# Nanobody design against Rotaria Endonuclease V

Target, Endonuclease V from Rotaria: MASKKASNNKKKETCLNVEIKDFIEFGNQIDTNDLLPKWAQEQENMVPSIITDIDQIEQPIKYIAGLDISFVKESNKAVASMIIFDYETLNIVAKISIYCIIHTPYISGYLAFREAPVFMKIIDIQKEHCPHLVPQVILMDGNGVWHPRRAGIASHFGVLSGIPCFGVSKKVLNTDGITREKIEELLAEKAPEKDQYFEVNGDSGNILGIAYNVTGSVKSAVYISVGHKITLKTACDIFKSVTKYRNCEPIRQADLLSREIVAQLS

Starting nanobody, numbered sequentially: QVKLEESGGGLVQAGGSLRLSCAASGSTDSLYGMGWFRQAPGKEREFVADIYLRAGVTYYADSVKGRFTIYRDNYKNTVYLQMNSLKPEDTAVYYCNARDLVTGEEYWGQGTQVTVSS

Modelled complex:
Amino acid sequence: MASKKASNNKKKETCLNVEIKDFIEFGNQIDTNDLLPKWAQEQENMVPSIITDIDQIEQPIKYIAGLDISFVKESNKAVASMIIFDYETLNIVAKISIYCIIHTPYISGYLAFREAPVFMKIIDIQKEHCPHLVPQVILMDGNGVWHPRRAGIASHFGVLSGIPCFGVSKKVLNTDGITREKIEELLAEKAPEKDQYFEVNGDSGNILGIAYNVTGSVKSAVYISVGHKITLKTACDIFKSVTKYRNCEPIRQADLLSREIVAQLS
Amino acid sequence: QVKLEESGGGLVQAGGSLRLSCAASGSTDSLYGMGWFRQAPGKEREFVADIYLRAGVTYYADSVKGRFTIYRDNYKNTVYLQMNSLKPEDTAVYYCNARDLVTGEEYWGQGTQVTVSS
């Protein structure tokens, strides 16, 4: 036995790789005439349960994760990925991917009904295959409370799962008086240089999130919004600690994994 | 296939209490939410209360907040509705609802009658 067995002395830098290649089906053909009123009502019903004013994160934070879904072009086939990081070192400790068939249609403002079921399943896979690597915070590509009904994917998933999470988006979702044009003007005024940021309030007075100038260009800012069980301050602090140069690493790595597998399936 | 069986309905005086139960059986592993709706004669079915099963998050119609409490029993896949301070306008058939995360399917129970006398 020339090398150490994993059973006696686990490699500290070993990355666990879990890939579920049997396609998992989500959704069915649903009459679109009935979908949106029911979906909007569910979003409105969950809003009072979304926690944004206090951190409910088990300390110390040891693991965090990023989630992503990539679709095969012109197909219902997709790959969902979860990348788990050791928070202190930023080393990847697990990569989880599942192959999916997603029948739920994409409708703007209702992304969570398409993607949250998939993310809930990947959490089940994580608990089954690596129960010792539970992430205490999840970063999601998309919005939380920065949303027309304050129930974007990060808030919706957070309520369903109970896991602290927040969203990071490269796109401005027009809501509460905020448009791309307005936010770029505010960035030029309030955060014109790299690593400057400010809180964004809508016309209602509600806090939407943070506009963060990651590059020094207002055209490439990112938008941080709380999801659930996390304050905006803590979400911003975590974002800063996991962002290298211009990339939020948990989200970038999840995207890379899912896109690499999708390319192989195409 | 999911089967929902409601129980606990009955006749009660105004100001009284009842507890409804809804037991889910069958393919229940991907249910994410269970809740209660009610329908009085000649009226449309209306929402009462809901619970997200994993996180235990609850929400209520305005007309029942502070009087009704929804909660679950993990061992039996059973959800309860504790109804306190009942009013004659709470009189209705109460239906259990369950929603499957993976398929998006909704399931309904047969209903249980609640009658609140003045």

All structures and outcomes here reflect computed predictions of the interface, not laboratory measurements.

## CDR1 and CDR2 at the target's helices

Trial 1 made Tyr52Ile in CDR2, where the tyrosine hydrogen-bonded to target Glu42 and packed against Met46, Val159 and Leu160. Predicted binding was far inferior to that of the starting sequence. Isoleucine kept only Leu160, and binder Val57 lost its packing on target Val159. The shorter, nonpolar side chain probably could not span this site.

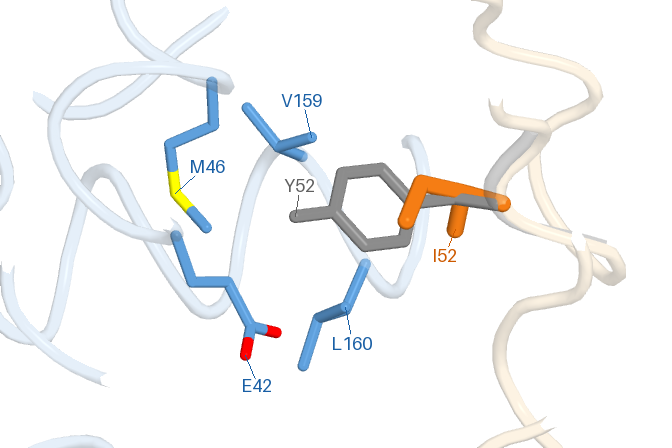
Tyr52Ile beside Glu42, Met46, Val159 and Leu160, with the old side chain gray, the new one orange and target residues blue. These views use one predicted model apiece and draw its polar contacts as dashes; only those that persist from model to model count as bonds in the text.

Trial 2 made Tyr32Asn in CDR1, replacing a ring that hydrogen-bonded to target Glu42 and lay against Leu160. The modelled interface was worse than that of the parent sequence. Asparagine only grazed Leu160, and binder Tyr52 lost target Met46. A small amide apparently supplied neither the reach nor the packing surface.

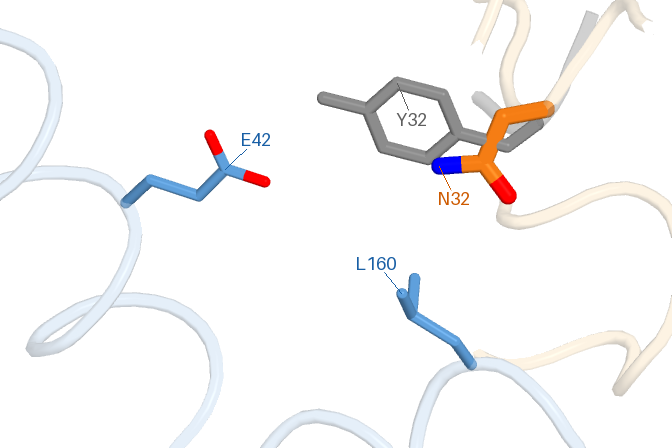
Tyr32Asn with target Glu42 and Leu160.

Trial 3 made Tyr59Trp in CDR2, where the tyrosine rested on target Asn45. The variant was predicted to bind better and became the parent sequence. Tryptophan rested on the same residue, so the contacts did not explain the gain.

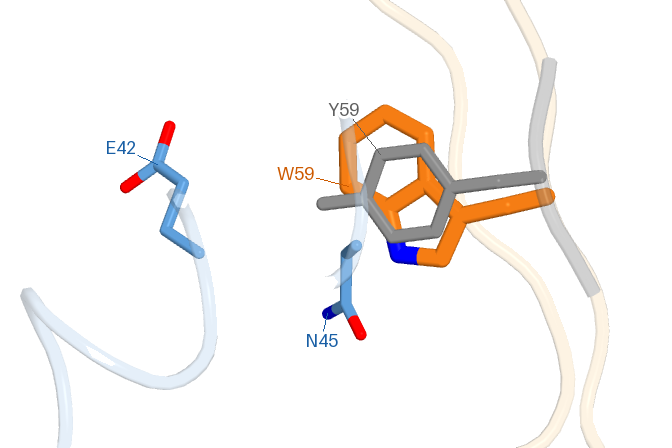
Tyr59Trp with target Glu42 and Asn45.

Trial 4 made Val57Thr at a CDR2 position that packed against target Val159. With this mutation, the binder was expected to attach less firmly. Threonine kept the contact, but trading a methyl for a hydroxyl may have made it a poorer partner for a hydrophobic neighbor.

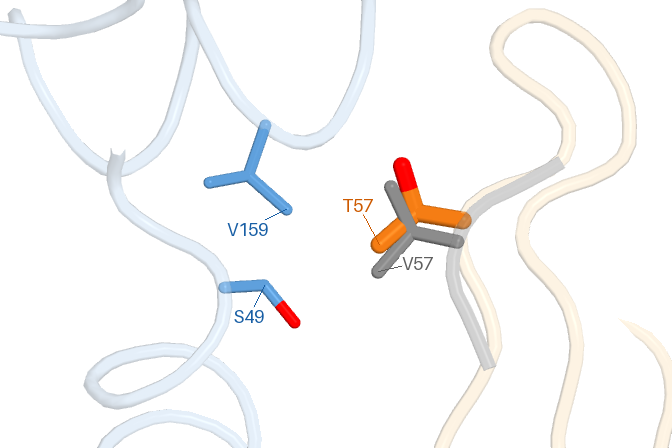
Val57Thr with target Ser49 and Val159.

Trial 5 combined Ser30Asp in CDR1 with Val57Thr. The serine had no stable target contact, while the valine lay against target Val159. Predicted binding was superior, and both mutations entered the parent sequence. Asp30 formed a salt bridge with target Lys121, despite sitting near the like-charged Asp124, and Thr57 only brushed target Ser49 and Val159. Since Val57Thr alone had fared worse, the aspartate probably supplied the gain.

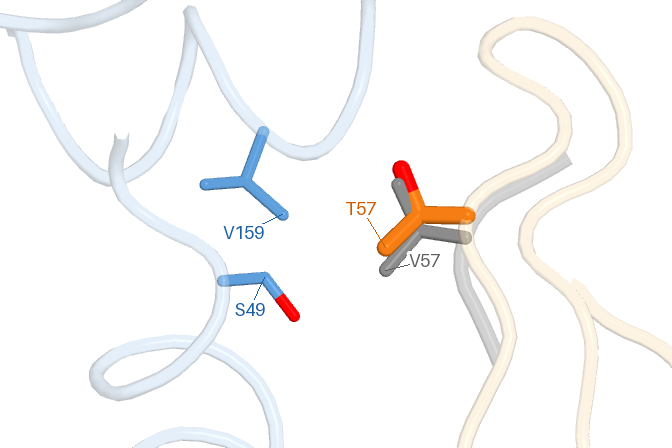
Val57Thr with target Ser49 and Val159.

Trial 6 made Tyr52Val, replacing the ring that hydrogen-bonded to target Glu42 and packed against Val159 and Leu160. The computed interface was far worse than that of the parent sequence. Valine retained only Leu160, although binder Trp59 picked up target Met46. As with isoleucine, a short aliphatic group seemed unable to replace both ring and hydroxyl.

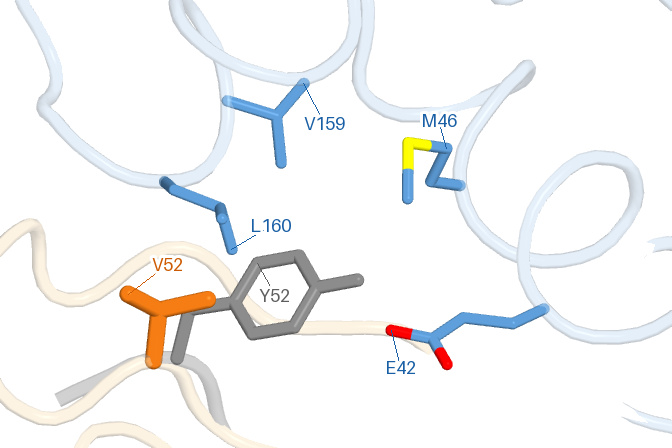
Tyr52Val with target Glu42, Met46, Val159 and Leu160.

## CDR3 and the aromatic contacts

Trial 7 made Val102Tyr in CDR3. The valine packed against target Phe26 and shared a backbone hydrogen bond with Gly27. The variant was predicted to bind far worse. Tyrosine kept both contacts, reached target Pro117 and Lys121, and hydrogen-bonded to Asp124, while binder Thr58 gained a backbone hydrogen bond to target Ser49. However, binder Asp30 lost its salt bridge to Lys121, suggesting that the bulky ring disrupted a more valuable interaction than any it added.

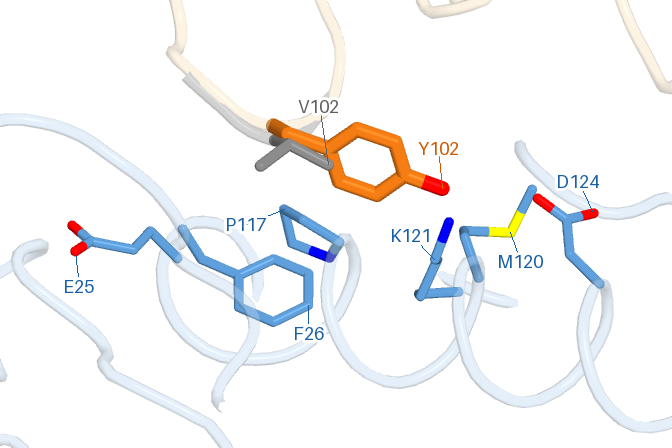
Val102Tyr with target Phe26, Pro117, Lys121 and Asp124.

Trial 8 made Tyr32Trp, at a position that in this parent sequence simply packed against target Leu160. The binder was expected to hold less firmly. Tryptophan still met Leu160, but binder Tyr52 lost its hydrogen bond to target Glu42, perhaps because the larger ring disturbed their shared site.

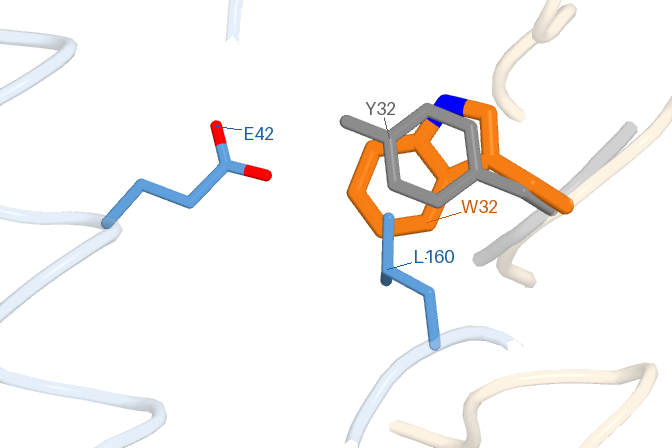
Tyr32Trp with target Glu42 and Leu160.

Trial 9 made Trp59Phe, where the tryptophan lay against target Asn45. Binding was predicted to be superior, and the variant became the parent sequence. Phenylalanine packed against both Asn45 and Met46. In CDR3, Val102 gained packing on target Lys121, and Thr103 a backbone-to-backbone hydrogen bond with target Asn28. A compact ring without polar groups may have fitted best beside the methionine.

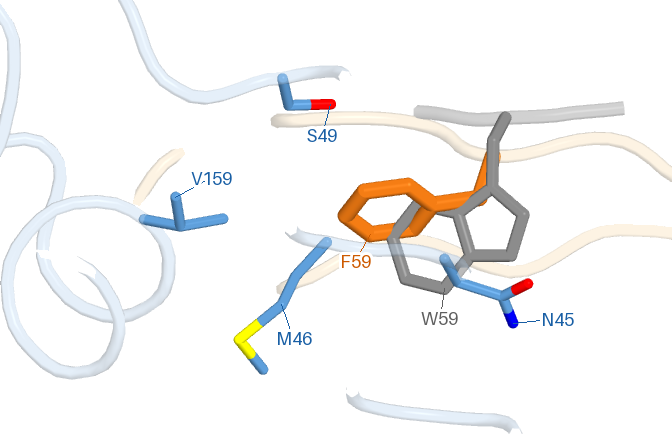
Trp59Phe with target Asn45, Met46, Ser49 and Val159.

Trial 10 made Gly104Arg in CDR3, where the glycine only skimmed target Gln29 and Ile30. The modelled interface was worse. Arginine brushed target Gly27, Trp39, Glu42, Phe113 and Pro117 without gripping any. Binder Tyr32 lost its hydrogen bond to Glu42, and Tyr52 its packing on target Glu42 and Met46, so the long side chain probably unsettled the tyrosines.

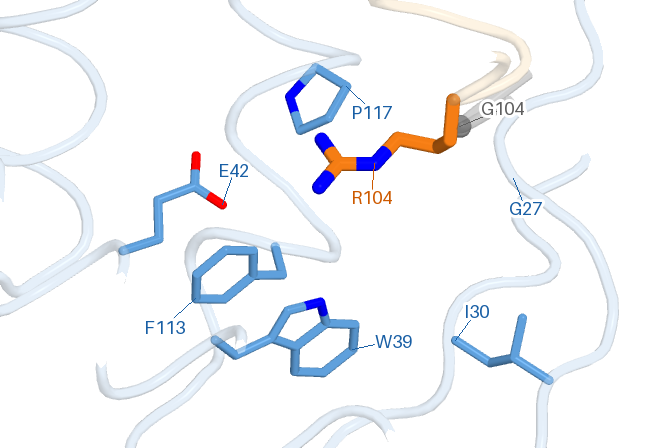
Gly104Arg with target Gly27, Trp39, Glu42, Phe113 and Pro117.

## Charged and polar contacts across the loops

Trial 11 combined Asp30Glu with Arg99Phe in CDR3. The aspartate paired with target Lys121 near Asp124, and the arginine had no persistent target contact. The variant was predicted to bind far worse. It could not be placed reliably on the target, leaving no contacts to interpret and no way to separate the mutations.

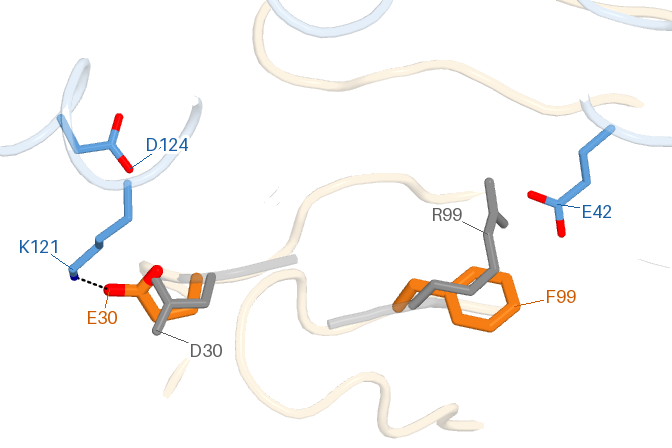
Asp30Glu and Arg99Phe with target Glu42, Lys121 and Asp124.

Trial 12 made Thr103Ser. The threonine formed backbone hydrogen bonds with target Asn28 and Gln29 and packed against the latter. The binder was expected to attach about as firmly, and the parent sequence kept threonine. Serine preserved all these contacts, suggesting that the backbone mattered here and the methyl group added little.

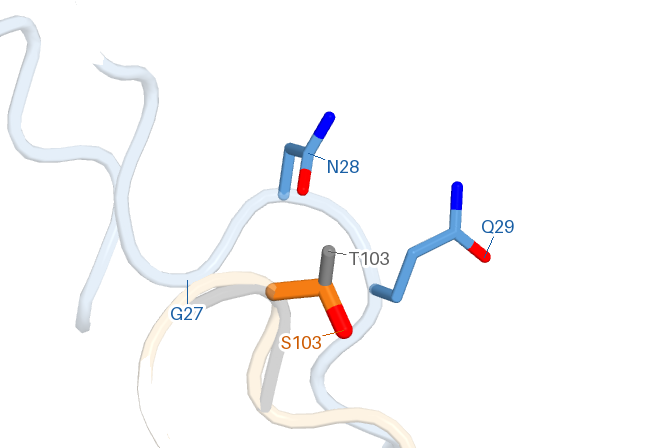
Thr103Ser with target Gly27, Asn28 and Gln29.

Trial 13 made Tyr52Asn, replacing a residue that hydrogen-bonded to target Glu42 and packed against Glu42, Met46, Val159 and Leu160. Predicted binding was far inferior. Asparagine hydrogen-bonded to the backbone of Val159 and Leu160 and packed only on Leu160. Binder Phe59 lost target Met46, binder Val102 lost target Lys121, and the bonding of binder Thr103 to target Asn28 changed. New polar bonds apparently could not replace the ring's reach.

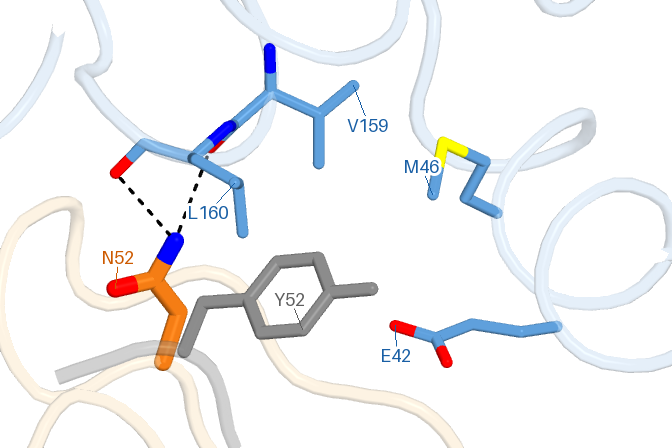
Tyr52Asn with target Glu42, Met46, Val159 and Leu160.

Trial 14 combined Arg54Tyr in CDR2 with Glu106Arg in CDR3. The arginine packed against target Met120 and formed a salt bridge with Asp124, while the glutamate paired with target Lys38. The computed interface was far worse. Tyr54 packed against Met120 and Asp124 and hydrogen-bonded to the latter, and Arg106 lay against Lys38 while pairing with target Glu42. Binder Val102 and Thr103 lost target Lys121 and Gln29, respectively. Giving up both original salt bridges was probably costly, though neither mutation was tested alone.

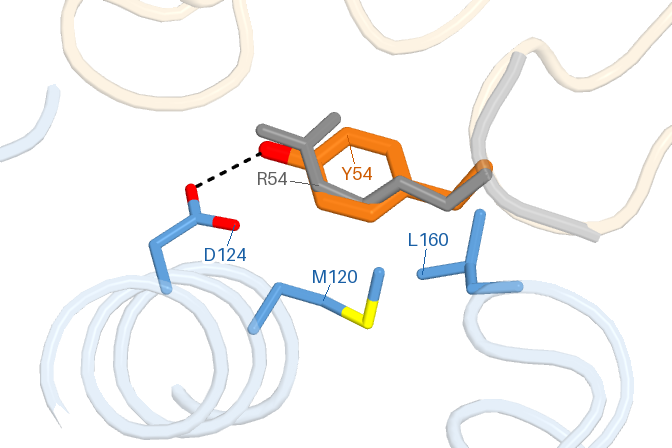
Arg54Tyr with target Met120, Asp124 and Leu160.

Trial 15 combined Arg54His with Ala55Leu. The arginine engaged target Met120 and Asp124, and the alanine lightly touched the target from Val159 to Gly162. The variant was predicted to bind far worse. His54 only grazed target Leu160, and Leu55 packed against Ser161. Binder Arg99 gained a salt bridge to target Glu42, but binder Asp30 and Tyr52 lost target Lys121 and Met46, respectively. Either the missing arginine or the bulkier leucine could have shifted the loops.

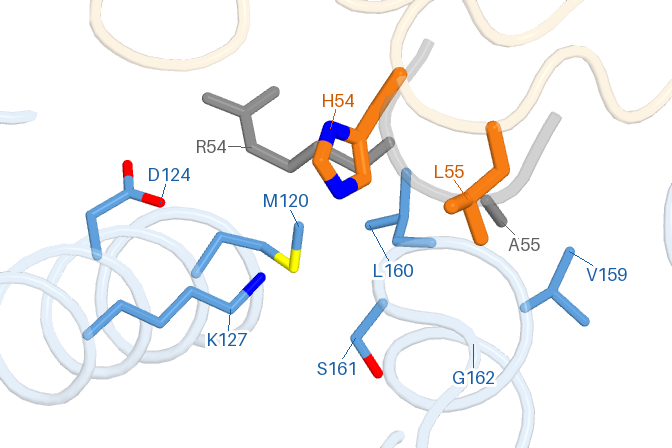
Arg54His and Ala55Leu with target Met120, Asp124, Leu160 and Ser161.

Trial 16 combined Phe59Tyr with Thr103Asp. The phenylalanine packed against target Asn45 and Met46, while the threonine bonded to the backbone of target Asn28 and Gln29. The binder was expected to attach far less firmly, and no dependable binding pose emerged. Tyr59 had allowed a pose in the starting design, which cast suspicion on the aspartate without isolating it.

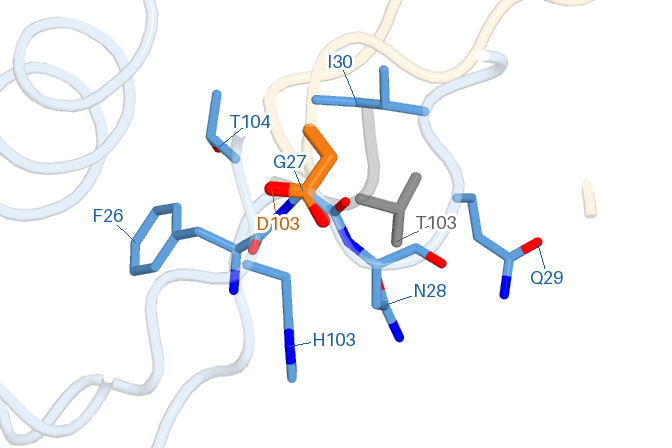
Thr103Asp, overlaid on the earlier design's pose, with target Phe26, Gly27, Asn28 and Gln29.

## The final interface

The best design came from trial 9 and carried Ser30Asp, Val57Thr and Tyr59Phe. Its predicted binding was far better than that of the starting nanobody, and its interface was modelled with confidence.

Final sequence: QVKLEESGGGLVQAGGSLRLSCAASGSTDDLYGMGWFRQAPGKEREFVADIYLRAGTTFYADSVKGRFTIYRDNYKNTVYLQMNSLKPEDTAVYYCNARDLVTGEEYWGQGTQVTVSS

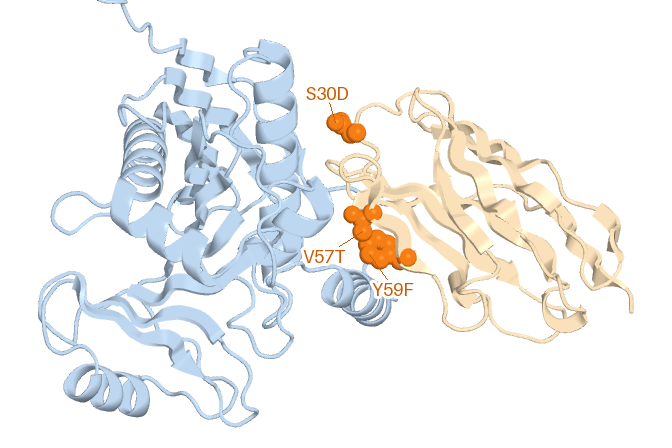
The final complex, with the target pale blue, the binder pale orange and side chains that differ from the start as orange spheres.

The predictions favored aromatic binder residues over the target's Glu42, Asn45, Met46, Val159 and Leu160. Tyr52 was central, offering a ring for packing and a hydroxyl for Glu42, and all three smaller replacements fared far worse. Position 32 preferred tyrosine to asparagine or tryptophan, and position 59 did best with phenylalanine. Thr57 was carried along without evidence that it helped.

They also favored complementary charges: binder Asp30 against target Lys121, Arg54 against Asp124, and Glu106 against Lys38, although the last two were changed only alongside other mutations. In CDR3, Leu101, never varied, packed against target Pro117, Met120 and Lys121. Compact Val102 and either threonine or serine at 103 suited backbone pairing with target Gly27 to Gln29. The changes to avoid were shrinking Tyr52, adding bulk at binder positions 32, 102 or 104, and trading established salt bridges for new contacts.